The starting design is an antibody Fv that sits against a mostly helical face of the addiction module toxin RelE from Actinomycetota. All structures and binding outcomes here are computational predictions, and none comes from an assay.

Target: MLKSVFRTTQFKKDFKALLKKHYNPDKLRQAIDTLMAQDKQLLSTKYRDHQLTGSWRGYREIHIEGDWLVIYRVEKQELQLVLTRTGSHDDLF

Starting design: VH: QVQLVQSGAEVKKPGASVKVSCKAFGYISDMSPTHWVRQAPGQGLEWVGWIIPLVDFPRYAQKFQGRVTMTRDTSISTAYMELSRLRSDDTAVYYCARQGYLDSVSALVYWGQGTMVTVSS VL: DIQMTQSPSSVSASVGDRVTIACQASQSISNNLNWYQQRPGKAPQLLIYKASNLHSGVPSRFSGSGSGTDFTLTINSLQPEDFATYYCQQYNSLPYTFGGGTKLEIK

The two are predicted to dock like this:
């Protein structure tokens, strides 16, 4: 289980933009709780958690629903979840 | 264990404003909206609006648009609702409420004790 | 706005009775409906979320059913503490709206 969460400035901007498009914030909260718990079974199945490559090397992504993604990384020494970006594939890549 | 504690009762004249506070004790995600719900004496519940603390993102029922402002101060875990240009039909108990950890639901699990606002000339 | 219509507005019943309270939405809300109990002088409390799920700590004599536009709260074997006002609430779309309430009184 992770100990803390850090939300980057850009993540907060991304989230606000999704709220303006009427995205359901409870789905994001549930996904973040799953990340904090490090529920590997649920992350791999429901959220299709995987590593990113190229310019995103060292980061991972999950799929909340449809084309809704969260890009994150885990800082292993402090057990910190770093929420980096959220939005559609086209918006983030 | 989560507790919401609201500011005390207010008596106001028509045309004035009132600002009600709601302080949270215990853990609630800053992504969980704070809702405001009012209840006139002897009447049912009426949703006023909500604000998501993390991003300062308020939404209001159309009836209150232009008269209500919802804010927060995350450093003290406190949300605020300010209602301006008060009328006698704004007399009500104003509740704050917060969503809990529920699967994809906007369910109000935690409720403040309510703040009576009386508007009389 | 989605109008929520509760019926009956009040009901008298005895301890041990079964009571059914109806809630109807003016358009489909899928299963995006909550039920709350409010005792006199107290804040509301969540009973049922997502139409049919019992909130933690709520006695099993409470149950919810329905989807779309027609929803029901059922209380089996009424207890003295169940005499209160009950509200449904939709969260399908903003603004969130409540039913008018059903006052459950002791006979």
């Amino acid at each position: 289980m992770l100990k803390s969460v850090f939300r980057t400035t850009q993540f907060k901007k991304d989230f606000k933009a999704l709220l303006k498009k009427h995205y359901n914030p409870d789905k994001l909260r549930q996904a973040i709780d799953t990340l904090m718990a490090q529920d590997k079974q649920l992350l791999s199945t429901k959220y299709r958690d995987h590593q990113l490559t190229g310019s995103w090397r060292g980061y991972r992504e999950i799929h909340i629903e449809g084309d809704w993604l969260v890009i994150y990384r885990v800082e292993k020494q402090e057990l910190q979840l770093v929420l980096t970006r959220t939005g559609s594939h086209d918006d983030l890549f | 264990q989560v507790q919401l504690v609201q500011s005390g009762a207010e008596v106001k004249k028509p045309g004035a404003s009132v600002k009600v506070s709601c302080k949270a004790f215990g853990y609630i995600s800053d992504m969980s909206p704070t809702h405001w719900v009012r209840q006139a004496p002897g009447q049912g519940l009426e949703w006023v609006g909500w604000i998501i603390p993390l991003v300062d993102f308020p939404r209001y029922a159309q009836k209150f648009q232009g008269r209500v402002t919802m804010t927060r101060d995350t450093s003290i875990s406190t949300a605020y609702m300010e209602l301006s240009r008060l009328r006698s039909d704004d007399t009500a108990v104003y509740y704050c409420a917060r969503q809990g950890y529920l699967d994809s639901v906007s369910a109000l699990v935690y409720w403040g004790q309510g703040t009576m606002v009386t508007v009389s000339s | 706005d989605i109008q929520m219509t509760q019926s009956p507005s009040s009901v008298s019943a005895s301890v041990g009775d079964r009571v059914t309270i109806a809630c109807q939405a003016s358009q489909s809300i899928s299963n995006n409906l909550n039920w709350y109990q409010q005792r006199p002088g107290k804040a509301p409390q969540l009973l049922i979320y997502k139409a049919s799920n019992l909130h933690s700590g709520v006695p099993s004599r409470f149950s919810g059913s329905g989807s779309g536009t027609d929803f029901t709260l059922t209380i089996n074997s009424l207890q003295p503490e169940d005499f209160a006002t009950y509200y449904c609430q939709q969260y399908n779309s903003l603004p969130y709206t409540f039913g008018g309430g059903t006052k459950l009184e002791i006979k």

Binder residues carry H: or L: for the heavy or light chain, and target residues have no prefix. Numbering is sequential along each chain.

H:M31 in CDR-H1 and H:I52, H:L54 and H:V55 in CDR-H2 gather around target F15, while H:F57 lies against K16, L19 and K20. H:D30 forms a salt bridge with R7 on a target strand. CDR-H3 hydrogen bonds to D26 through H:Q99 and the H:S106 backbone, and to R29 through the H:G100 backbone. Each round modifies the reference, meaning the best design so far, and is compared with it.

## Round 1

H:M31->F with H:Y101->R is predicted to be deleterious. The methionine rests against R7, F15, L28 and I32, while the CDR-H3 tyrosine only grazes R29 and D33. The variant cannot be placed reliably, so its contacts offer no explanation.

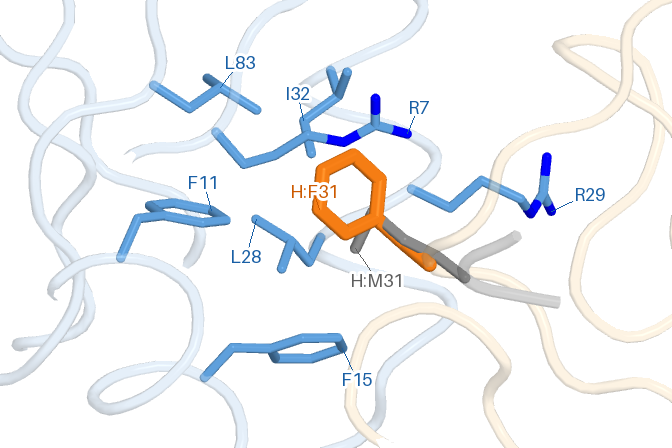
H:M31->F, with the old side chain gray, the new one orange, and target residues including F15, L28 and I32 blue. Only one of the repeated predictions is pictured each time, with dashes for its possible hydrogen bonds; the text goes by what most predictions agree on, which may be fewer bonds.

## Round 2

With H:D30->R and H:F57->L, the design is far less likely to bind, by the model. No dependable pose emerges. Arginine probably turns the attraction to R7 into repulsion, and leucine may cover less of K16, L19 and K20 than the aromatic ring does.

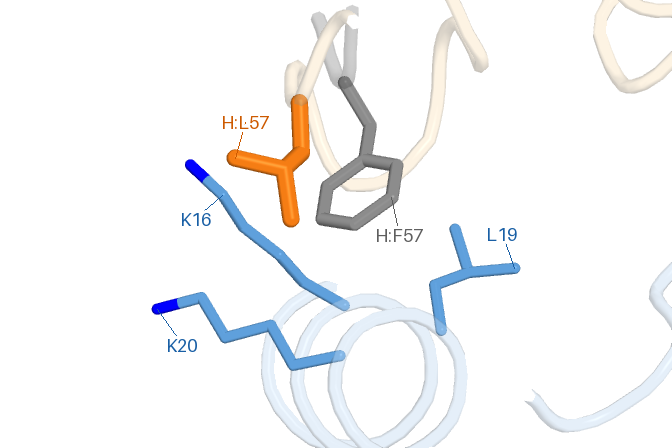
H:F57->L laid onto the reference pose beside K16, L19 and K20.

## Round 3

Combining H:S32->F and H:L54->P is predicted to be strongly deleterious. The serine brushes R29, and the leucine contacts R7, K12 and F15. Although the new geometry is uncertain, phenylalanine may crowd R29, and proline may sacrifice packing while distorting CDR-H2.

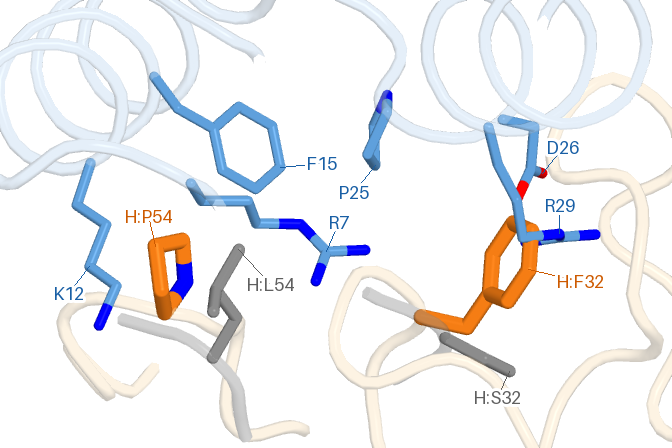
H:L54->P and H:S32->F laid onto the reference pose near R7, K12, F15 and R29.

## Round 4

H:D103->M and H:S104->W make binding less likely, by the model. Both original CDR-H3 residues only skim Q30. Large hydrophobic groups may suit this polar edge poorly, but there is no reliable pose to check.

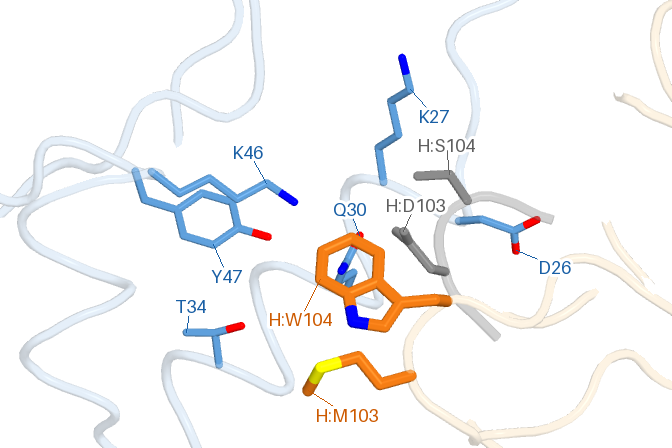
H:S104->W and H:D103->M laid onto the reference pose near D26, K27 and Q30.

## Round 5

The pair H:F57->V and H:V105->H is predicted to be deleterious. The variant's placement is unresolved. Valine plausibly lacks the reach of H:F57 across K16, L19 and K20, and the effect of histidine, replacing a faint contact with D26, cannot be separated from that.

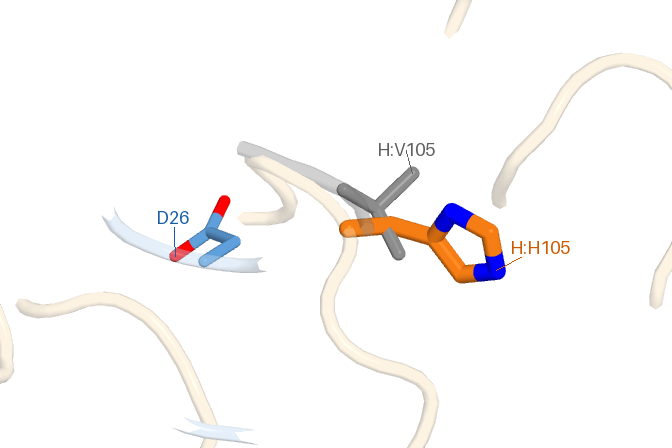
H:V105->H laid onto the reference pose beside D26.

## Round 6

With H:M31->F, H:Y101->R and L:Y96->R, the design is far more likely to bind, by the model, and becomes the reference. In CDR-L3, L:Y96 has no steady target contact, whereas L:R96 forms a salt bridge with D26. H:F31 lies against F15, L28, R29 and I32, and H:R101 just reaches D33. New backbone hydrogen bonds link H:L102 to Q30 and D33, and H:V105 to R29.

Only L:Y96->R distinguishes this variant from that of round 1, so it earns the credit in this background. Pairing a positive charge with D26 may also help settle CDR-H3 along the same helix.

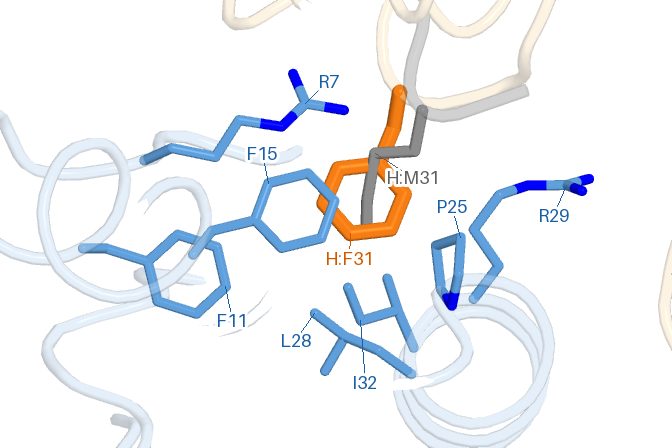
H:M31->F among target residues including F15, L28, R29 and I32.

## Round 7

Together, H:F31->M, H:W50->F and H:G100->D are predicted to be strongly deleterious. The pose shifts: H:M31 retains only F15, H:F50 loses the tryptophan's contact with P25, and H:D100 loses the backbone bond to R29. The H:D30 salt bridge also breaks. Since the starting design accommodates methionine, a side chain replacing the glycine is a likelier cause, though it is not isolated.

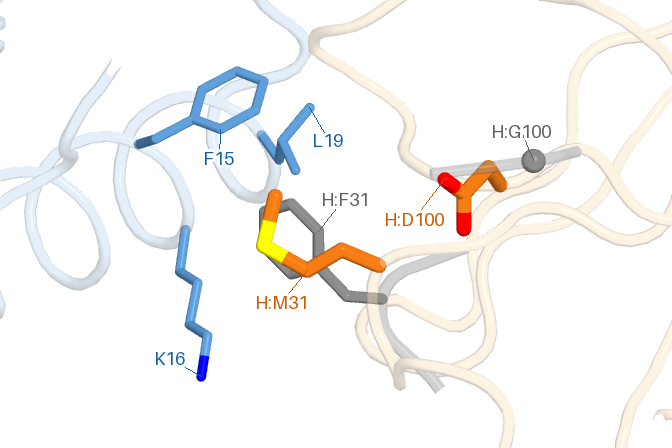
H:F31->M and H:G100->D with F15, K16 and L19, the old binder laid onto the new pose.

## Round 8

H:R59->F plus H:Q99->R leaves the design much less likely to bind, by the model. H:R59 lightly touches L19, K20 and H22, and H:Q99 hydrogen bonds to D26. The new contacts cannot be trusted, but another arginine near D26 may crowd or repel L:R96.

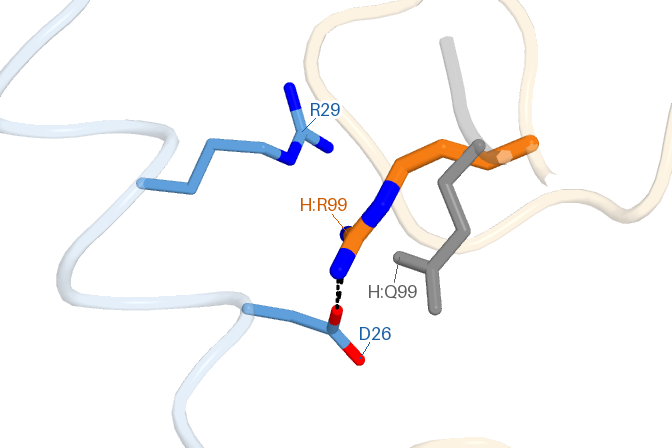
H:Q99->R with D26 and R29.

## Round 9

The changes H:F31->D, H:S32->Q and H:I52->S are predicted to be highly deleterious. In the reference, H:F31 and H:I52 both meet F15, and H:S32 rests on R29. No clear pose results, plausibly because aspartate and serine are poor partners for the hydrophobic patch around F15.

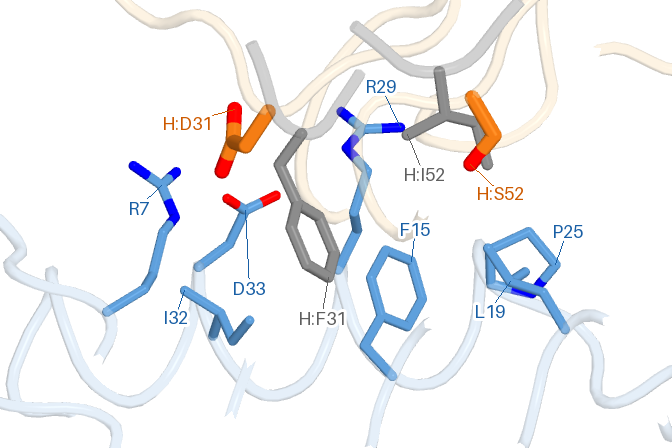
H:F31->D and H:I52->S laid onto the reference pose near F15, L19 and I32.

## Round 10

After H:I52->L, H:L54->E and L:R96->H, binding is far less likely, by the model. The binder's position is uncertain. Histidine, being mostly uncharged, probably forfeits the D26 salt bridge, glutamate puts a charge where leucine covers F15, and H:L52 may fit F15 and L19 differently.

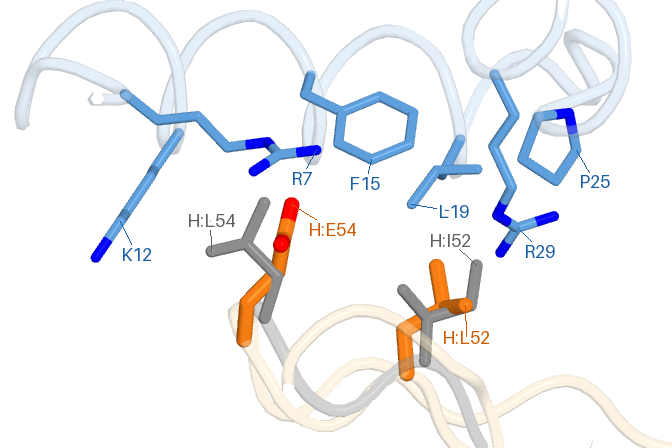
H:I52->L and H:L54->E with target residues including K12, F15 and L19.

## Round 11

H:S32->Q with H:G100->E is predicted to be strongly deleterious. Both original residues are small and contact R29, and the variant finds no well-defined pose. Glutamate could in principle pair with that arginine, so the result suggests that space or loop shape matters more here than charge.

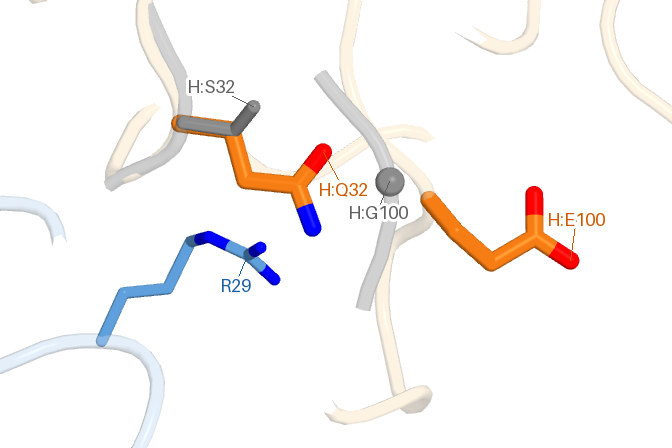
H:G100->E and H:S32->Q with R29.

## Round 12

A design carrying H:V55->L and H:L102->H is much less likely to bind, by the model. H:L55 keeps K12 and F15 and adds packing and a backbone hydrogen bond with K16. However, H:I52 loses F15, and H:H102 keeps the backbone bond to D33 while giving up packing there and the bond to Q30. These losses apparently outweigh the gains.

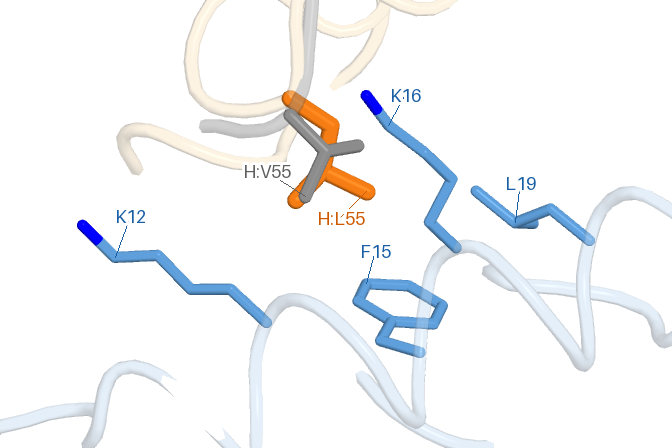
H:V55->L with K12, F15, K16 and L19.

## Round 13

Introducing H:D56->L and H:G100->L is predicted to be severely deleterious. The light touch on K16 and the backbone bond to R29 disappear, and neither leucine makes steady contact. The binder shifts, losing the R7 salt bridge too. Every replacement of H:G100 accompanies a large setback, suggesting that the loop needs glycine, although none is tested alone.

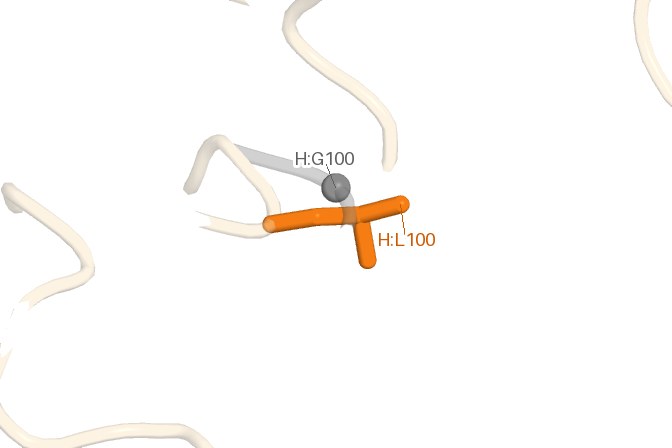
H:G100->L, with the old binder laid onto the new pose and no target residue near enough to draw.

## Round 14

H:T34->A and H:I52->V are predicted to be beneficial together, and both enter the reference. H:V52 keeps F15 and L19 but releases P25, while neither H:T34 nor H:A34 has steady target contact. CDR-H1 engages further: H:S29 leans on R29, H:S32 hydrogen bonds to it, and H:P33 meets P25. In exchange, H:W50 leaves P25, and H:G100 and H:V105 lose their backbone bonds to R29. The smaller side chains may let CDR-H1 settle closer.

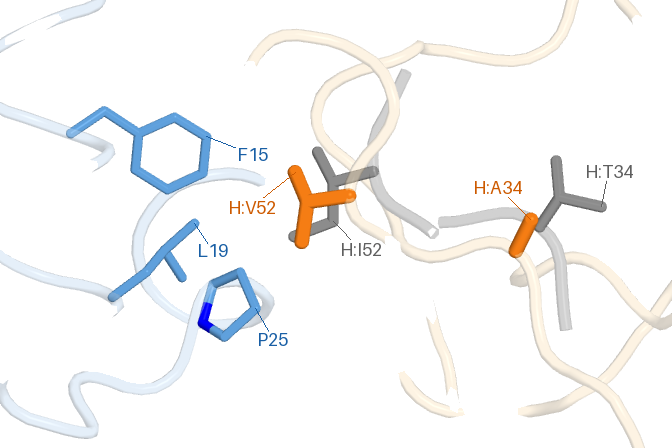
H:I52->V and H:T34->A with F15, L19 and P25.

## Round 15

H:F31->P and H:R59->L make the design far less likely to bind, by the model. In the current reference, H:F31 nestles among R7, F11, F15, L28, I32 and L83, whereas proline merely grazes R7 and R29. H:R59 hydrogen bonds to H22 and the backbone of L19 and K20, which a leucine side chain cannot do. Both losses probably contribute.

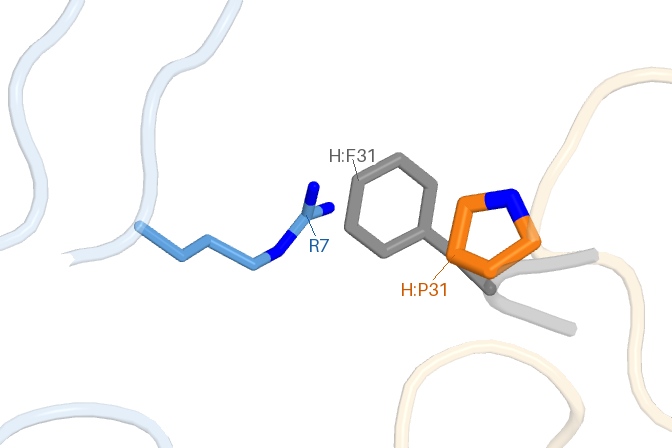
H:F31->P beside R7, with the old binder laid onto the new pose.

## Round 16

The combination of H:F31->M and H:R101->S is predicted to be beneficial and is carried forward. Methionine still covers F11, F15, L28 and I32, though H:R59 loses its bond to the K20 backbone. H:R101 holds a positive charge close to R29, whereas serine only brushes R29 and D33. Relief of that repulsion is a plausible reason, but neither change is isolated.

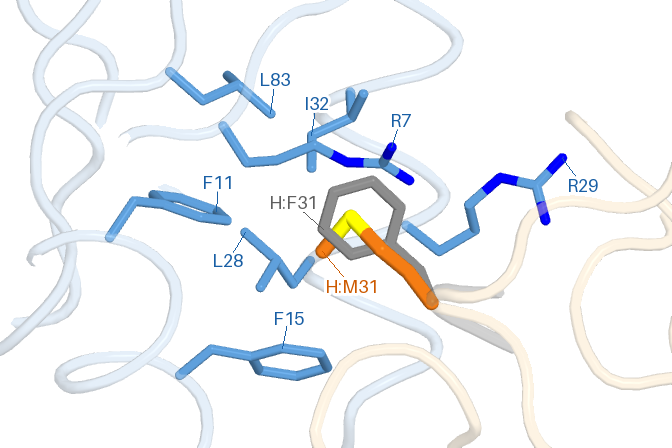
H:F31->M among target residues including F11, F15, L28 and I32.

## The resulting design and the target's preferences

The round 16 variant is the best overall and is far more likely to bind than the start, by the model. It has a confidently predicted interface and differs from the start by H:T34->A, H:I52->V, H:Y101->S and L:Y96->R.

Final design: VH: QVQLVQSGAEVKKPGASVKVSCKAFGYISDMSPAHWVRQAPGQGLEWVGWIVPLVDFPRYAQKFQGRVTMTRDTSISTAYMELSRLRSDDTAVYYCARQGSLDSVSALVYWGQGTMVTVSS VL: DIQMTQSPSSVSASVGDRVTIACQASQSISNNLNWYQQRPGKAPQLLIYKASNLHSGVPSRFSGSGSGTDFTLTINSLQPEDFATYYCQQYNSLPRTFGGGTKLEIK

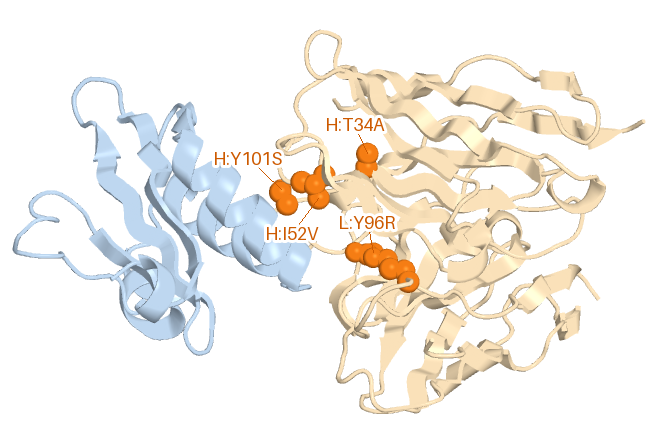
The whole final complex, with the target pale blue, the binder pale orange and side chains that differ from the start as orange spheres.

The predictions favor hydrophobic cover over F15 and its neighbors: methionine or phenylalanine at H:31, compact aliphatic groups at H:V52, H:L54 and H:V55, and an aromatic ring at H:F57. Around this patch they favor complementary polar groups. The best supported is L:R96 opposite D26, joined there by H:Q99 and H:S106, while H:D30 pairs with R7, H:R59 bonds to H22, and the H:L102 backbone holds Q30 and D33.

Near R29, the preference is for small, uncharged residues such as H:S32, H:G100 and H:S101. Judging from changes made in combination, the predictions argue against bulk at H:32 or H:100, proline or acidic residues at H:31 and H:54, and positive charge facing R7 or R29.